# Side-chain choices for a nanobody against a DUF5318 protein

A tryptophan on a β-strand is the landmark of this site on the DUF5318 domain-containing protein from Corynebacterium. Around it lie hydrophobic helical residues and loops rich in polar and charged side chains.

Target sequence: MFAYRYEISHEWARRQTLRDFHAGRLLLSDVCDADFLLRTASEFHGSPAERPCPICGGEMRDVKWVYGDALGRRANTARSEDEIDRLVAEVGPITVHFVEVCPECKWNYLCKAFTACPVG

Starting nanobody: QVQLQESGGGLVQAGGSLRLSCTTSGFTSSIIVVSWFRQAPGEEREFVGAIWDFDGNTYYADSVKGRFTISRDNAKNTFYLQMNSLKTEDTAVYYCAAATYRSEDRPWNNWKYYWGQGTQVTVSS

In silico complex, binder last:
Amino acid sequence: MFAYRYEISHEWARRQTLRDFHAGRLLLSDVCDADFLLRTASEFHGSPAERPCPICGGEMRDVKWVYGDALGRRANTARSEDEIDRLVAEVGPITVHFVEVCPECKWNYLCKAFTACPVG
Amino acid sequence: QVQLQESGGGLVQAGGSLRLSCTTSGFTSSIIVVSWFRQAPGEEREFVGAIWDFDGNTYYADSVKGRFTISRDNAKNTFYLQMNSLKTEDTAVYYCAAATYRSEDRPWNNWKYYWGQGTQVTVSS
């Protein structure tokens, strides 16, 4: 068992990025640049997002990316909740990034981050 | 120096099978994922499938799902693409590619890709 703790929200920065894009200060290529690997991970390791793509209105996927010194080669990989539970049990607390991805237009943004901590 | 070497291409009749190999060497950073792509003359490079090195999970394009299988042999630094039930539309140059960390802004979206030279697969009717 683990719990998400120490949330860092990037929602303000996301709103600013969208304001900059709609004002013409950012190009489509600046915000709709989801890499092939990220899009693939979102399809196979991600889950349906609750909100539509802010650029094209399409359906998005949420992907959880894990980081931490104790992860070694497993750092910077997409993981399911069950996989995160096993990782936390093995190595202790890890950082988890929630990234939204639009497979259609390639919008992507880091929306929030947590520390996934063992419960007990 | 980083190298990826594909092998195993050739001519095969429709309905037949072929196994491609991708041998990797010279990597100083951990390989995170190995992917196979293909490109027919006059067309854009098309994703075929991928394998995450750390857990062996595989992903396939719809056009090859159920017919192609990716596997690895960590002892030999070699990745395989087993192609079964081949069709004439599978004719292409097949490339393997490896992705490593680039270690920059947005690490979830900042990868370094290395490509092999390609191996020709020709499926005759």
């Amino acid at each position: 068992m683990f719990a998400y703790r120490y949330e860092i929200s990037h929602e303000w920065a996301r709103r600013q990025t969208l304001r900059d894009f709609h004002a013409g200060r950012l190009l489509l290529s600046d915000v709709c640049d989801a890499d092939f690997l990220l899009r693939t991970a979102s399809e196979f390791h991600g889950s349906p997002a609750e909100r539509p793509c802010p650029i094209c209105g399409g359906e998005m996927r949420d992907v959880k990316w894990v980081y931490g010194d104790a992860l070694g080669r497993r750092a910077n990989t997409a993981r399911s909740e069950d996989e995160i539970d096993r990782l936390v049990a093995e190595v202790g607390p890890i950082t988890v990034h929630f990234v939204e991805v639009c497979p259609e237009c390639k919008w992507n943004y880091l929306c929030k981050a947590f520390t996934a901590c063992p419960v007990g | 120096q980083v190298q990826l070497q594909e092998s195993g291409g050739g001519l095969v009749q429709a309905g037949g099978s072929l196994r491609l190999s991708c041998t990797t060497s010279g990597f100083t950073s951990s390989i995170i994922v190995v992917s196979w792509f293909r490109q027919a003359p006059g067309e854009e490079r098309e994703f075929v499938g991928a394998i995450w090195d750390f857990d062996g999970n595989t992903y396939y394009a719809d056009s090859v799902k159920g017919r192609f299988t990716i596997s690895r042999d960590n002892a030999k630094n070699t990745f395989y693409l087993q192609m079964n039930s081949l069709k004439t539309e599978d004719t292409a140059v097949y490339y393997c590619a490896a992705a490593t960390y680039r270690s920059e802004d947005r690490p979830w979206n900042n990868w370094k890709y290395y490509w092999g030279q390609g191996t020709q697969v020709t499926v005759s009717s």

Residues are numbered sequentially along each chain, with no antibody scheme applied. All structures and binding changes are computed predictions, unconfirmed by measurement. Each trial makes one replacement in the current lead, the best design so far.

## 1. W111→E

The predicted affinity of the CDR3 variant W111→E comes out behind that of the starting design. Neither has a reliably modelled complex, so contacts cannot explain the cost of exchanging an aromatic ring for a charge. W111 stays.

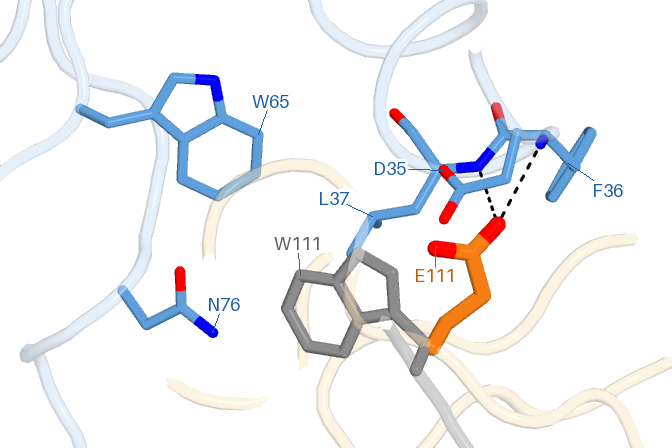
W111→E, with the old side chain in gray, the new one in orange, and target D35, F36, L37, W65 and N76 in blue. These views use one predicted model apiece and draw its polar contacts as dashes; the text follows the consensus of the predictions, so the two can differ.

## 2. Y59→L

With Y59→L in CDR2, the predicted interaction is essentially undisturbed. The binder's placement is uncertain with either side chain, so the tie says little about this position. The starting design remains the current lead.

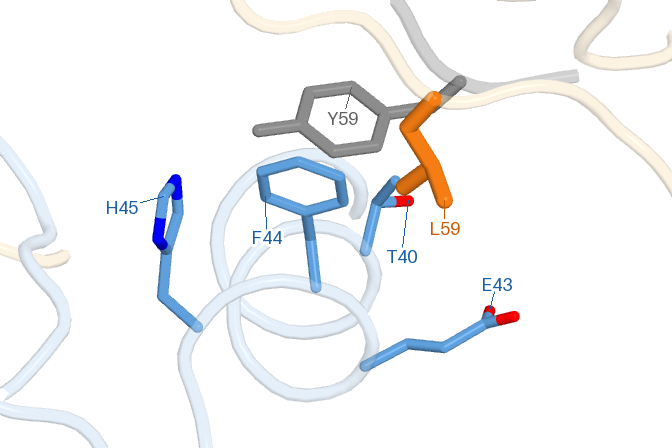
Y59→L with target T40, E43, F44 and H45.

## 3. W111→I

The W111→I replacement in CDR3 reduces predicted affinity and is dropped. Again there is no dependable structure to read. Since both a charged and an aliphatic residue fall short, tryptophan's size or aromatic face may matter.

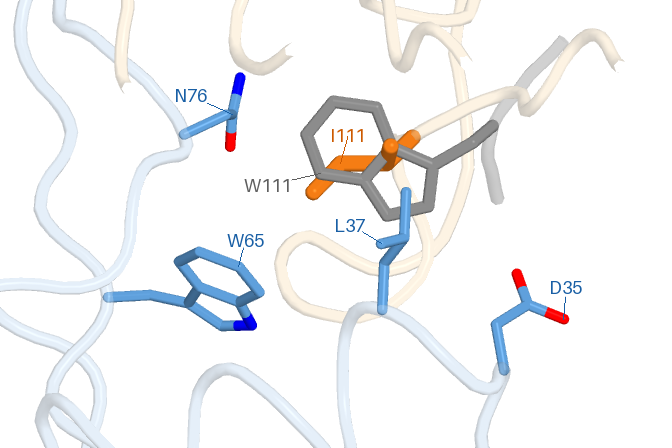
W111→I with target D35, L37, W65 and N76.

## 4. Y101→I

The binder with Y101→I in CDR3 is predicted to be a far stronger hit and becomes the current lead. The complex now takes a well-defined arrangement, with I101 resting against target N76. A compact, branched side chain may fit where tyrosine's ring cannot, though the earlier model is too uncertain to show this.

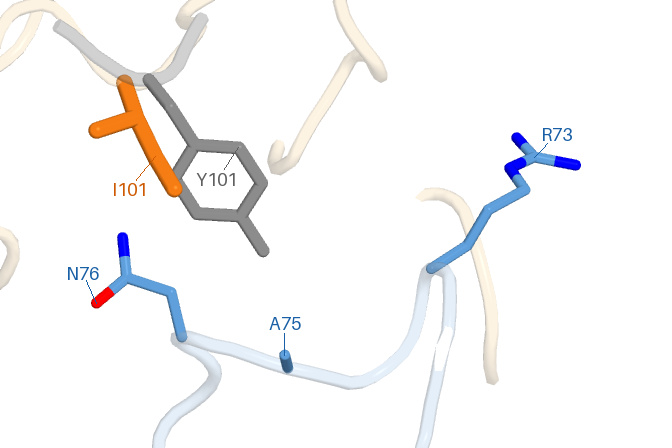
Y101→I with target R73, A75 and N76.

## 5. Y113→F

The CDR3 variant Y113→F shows sharply reduced predicted binding and is set aside. Y113 lies against target D35 and L37, hydrogen-bonding to D35 and to the backbone of L37. The variant cannot be placed reliably. Phenylalanine lacks only the hydroxyl, which suggests that this group's hydrogen bonding anchors the tyrosine.

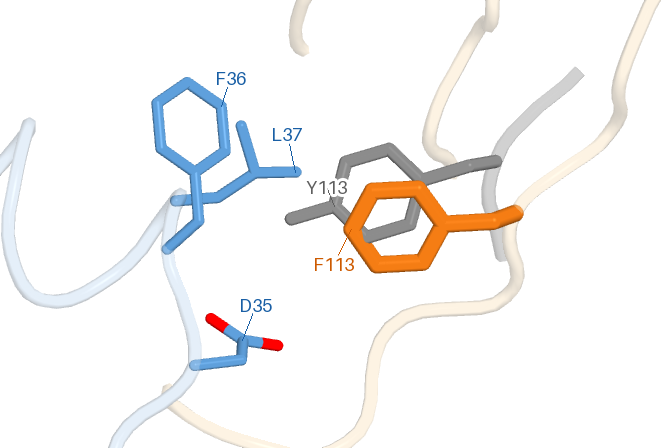
Y113→F with target D35, F36 and L37.

## 6. Y113→V

Set against the current lead, the computed affinity of Y113→V comes out far behind. Valine removes both the hydroxyl and the ring that meet target D35 and L37, and no clear binding mode emerges. Hydrophobicity alone seems insufficient here, and tyrosine stays.

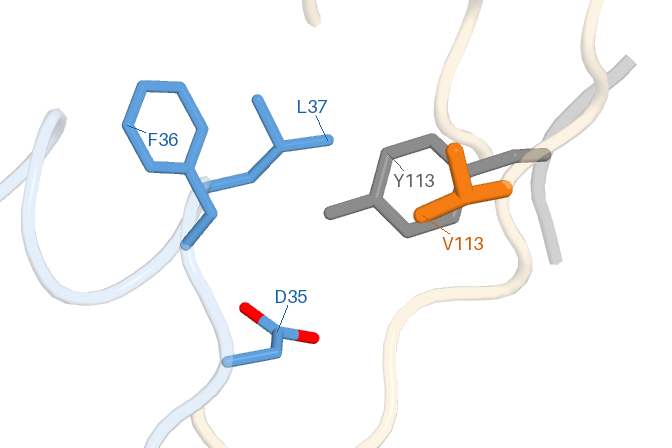
Y113→V with target D35, F36 and L37.

## 7. N109→M

Due to N109→M in CDR3, the modelled interaction is severely undermined. N109 hydrogen-bonds to the target backbone at D33 and D35 and contacts A34 and L38. Methionine has no amide to pair with that backbone, a likely reason the variant finds no settled position. N109 is kept.

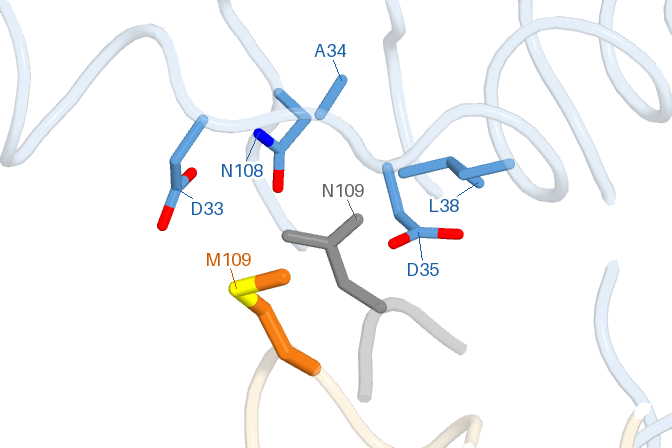
N109→M, overlaid on the earlier design's pose, with target D33, A34, D35, L38 and N108.

## 8. P107→L

The P107→L replacement in CDR3 greatly reduces predicted affinity and is discarded. P107 sits against target Y67 and N76, and its backbone hydrogen-bonds to N76. With leucine, the complex is poorly defined. Proline's ring restricts backbone rotation, so it may hold the loop in a shape that suits this surface.

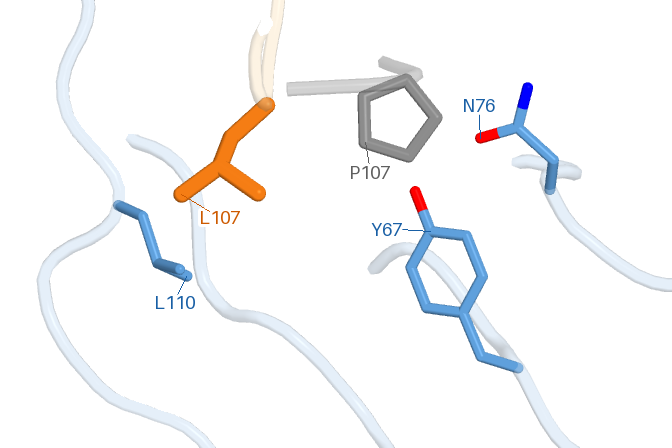
P107→L, overlaid on the earlier design's pose, with target Y67, N76 and L110.

## 9. W108→Y

The binder with W108→Y in CDR3 is a stronger predicted hit and becomes the current lead. Tyrosine keeps tryptophan's packing against target L38, W65 and V99, gives up L110, and adds a hydrogen bond from its own backbone to N76. Binder W52 also gains contact with target T77. The smaller ring perhaps lets the loop seat more closely.

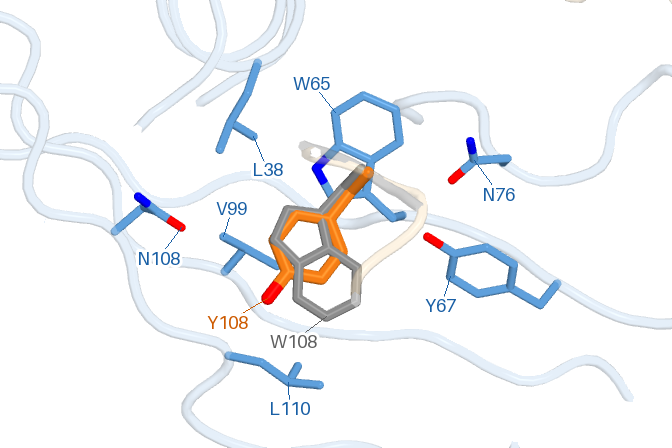
W108→Y with target residues including L38, W65, N76, V99 and L110.

## 10. I101→L

The CDR3 variant I101→L shows much weaker predicted binding, so isoleucine stays. Leucine only grazes target N76, where isoleucine packs against it. N76 also loses its contact with binder P107 and its hydrogen bond to the Y108 backbone, while binder F47 parts from target F44. Because the two side chains are isomers, shape is the likely cause, with effects that spread across the interface.

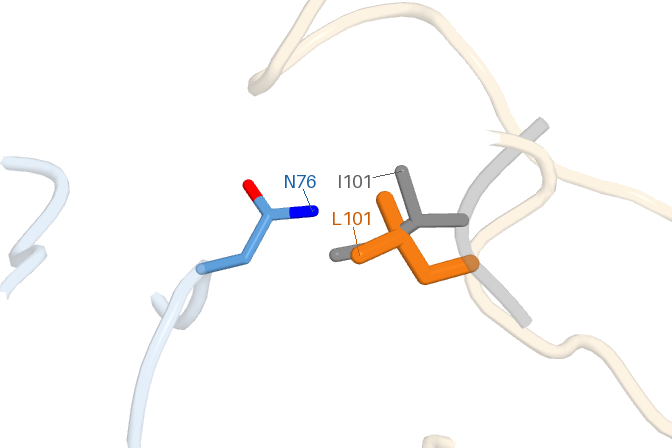
I101→L with target N76.

## 11. W52→P

The predicted affinity of W52→P in CDR2 comes out far behind the current lead, which stands. W52 hydrogen-bonds to target H45 and spans H45, W65, T77 and A78. The proline variant has no trustworthy placement. Losing the broad indole probably hurts, and proline may also distort the backbone.

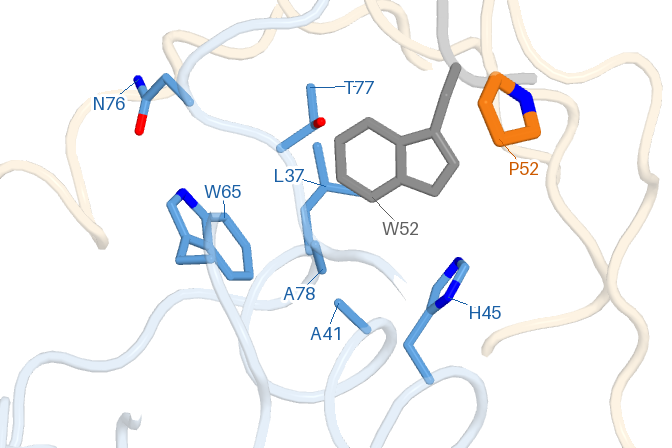
W52→P with target residues including H45, W65, T77 and A78.

## 12. I32→T

With I32→T in CDR1, the computed interaction is about as strong as before, and I32 is retained. Isoleucine only brushes target R73, A75, N76 and T77, and threonine skims the last two. Binder S30 gains contact with target R73 as binder D53 loses its salt bridge to that arginine. These changes may offset each other, and position 32 itself appears peripheral.

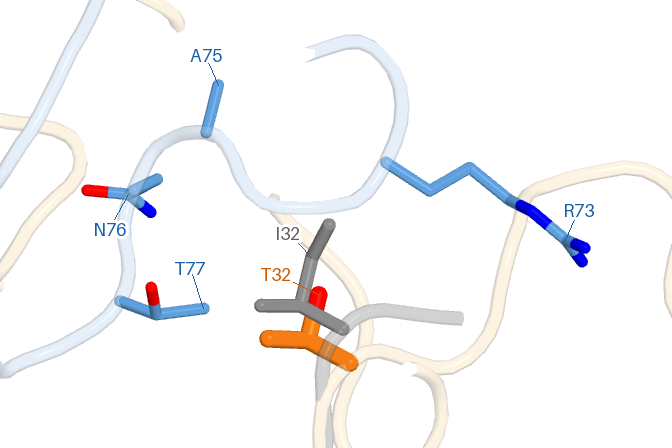
I32→T with target R73, A75, N76 and T77.

## 13. F54→G

The F54→G replacement in CDR2 greatly enhances predicted affinity and is carried into the current lead. Phenylalanine scarcely reaches target R73, and glycine makes only glancing contact with R73 and R74, so direct contacts do not explain the gain. Glycine might permit a more favorable turn, or help by removing a hydrophobic ring from a charged neighborhood.

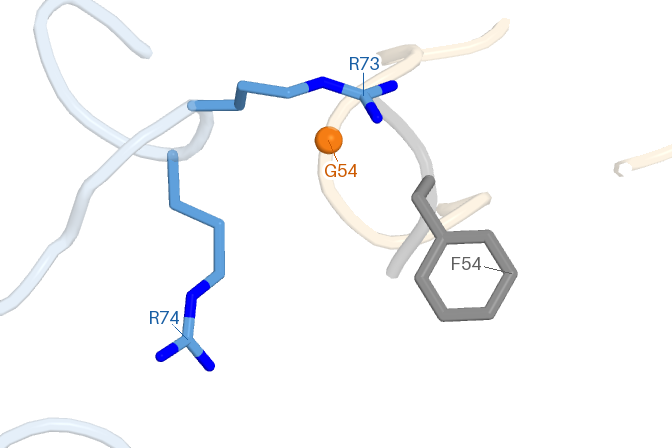
F54→G with target R73 and R74.

## 14. Y59→H

The binder with Y59→H in CDR2 is predicted to be a far weaker hit, and Y59 stays. Tyrosine lies against target F44 and H45. Histidine keeps the F44 contact but trades packing on H45 for a hydrogen bond. Nonpolar surface may be worth more here than that bond, which would fit leucine's tie in trial 2, although that came in an earlier, poorly defined complex.

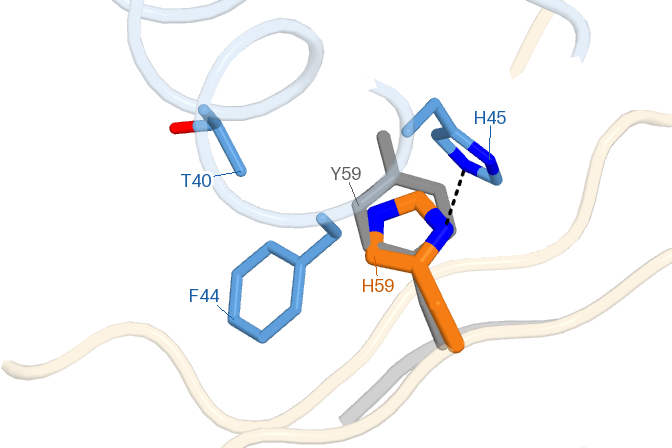
Y59→H with target T40, F44 and H45.

## 15. R106→A

The CDR3 variant R106→A shows greatly reduced predicted binding and is not kept. R106 forms a salt bridge with target D33 and a hydrogen bond with target N108. Alanine has neither the charge nor the reach for these, plausibly explaining why the binder's position becomes uncertain.

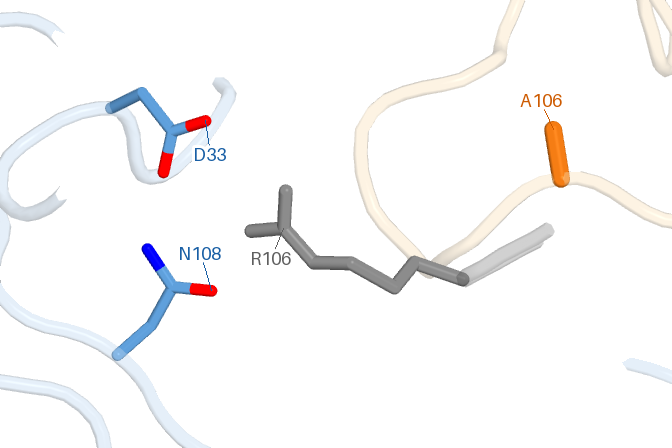
R106→A, overlaid on the earlier design's pose, with target D33 and N108.

## 16. D53→W

Due to D53→W in CDR2, the predicted interaction is heavily undermined, so aspartate stays. The salt bridge with target R73 gives way to simple packing. Binder W52 loses its hydrogen bond and packing with target H45, binder F47 leaves target F44, and binder D55 approaches the like-charged target E83. A new contact between binder Y59 and target T40 evidently cannot compensate. The bulky ring seems to displace CDR2 as well as remove a charge pair.

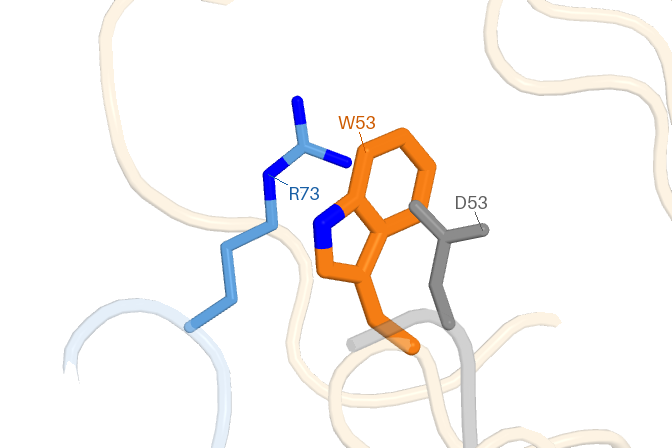
D53→W with target R73.

## The resulting design

The best design of the series combines Y101→I, W108→Y and F54→G. It ranks far above the start in predicted binding, and its interface is modelled with confidence.

Final sequence: QVQLQESGGGLVQAGGSLRLSCTTSGFTSSIIVVSWFRQAPGEEREFVGAIWDGDGNTYYADSVKGRFTISRDNAKNTFYLQMNSLKTEDTAVYYCAAATIRSEDRPYNNWKYYWGQGTQVTVSS

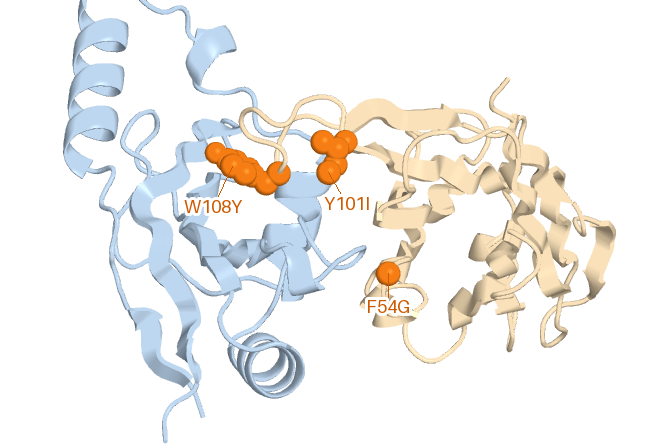
The final complex, with the target in pale blue, the binder in pale orange, and side chains that differ from the start as orange spheres.

## What this target wants from a binder

The predictions favor a CDR3 that meets the target's acidic D33–D35 loop with specific polar groups: a long positive side chain at 106, an amide at 109 and a tyrosine hydroxyl at 113. Binder aromatics Y108 and W111 cover the hydrophobic patch around target W65. Near target N76, shape appears decisive, with β-branched isoleucine preferred at binder position 101 and proline at 107.

In CDR2, they favor tryptophan at 52 and tyrosine at 59 against target H45, aspartate at 53 opposite target R73, and glycine over phenylalanine at 54. Framework residues F37 and F47 meet target F36, though neither is varied here.

The predictions argue against removing the polar anchors, putting bulky rings at binder positions 53 or 54, and assuming that similar side chains are interchangeable. Even Y113→F and I101→L carry large predicted costs.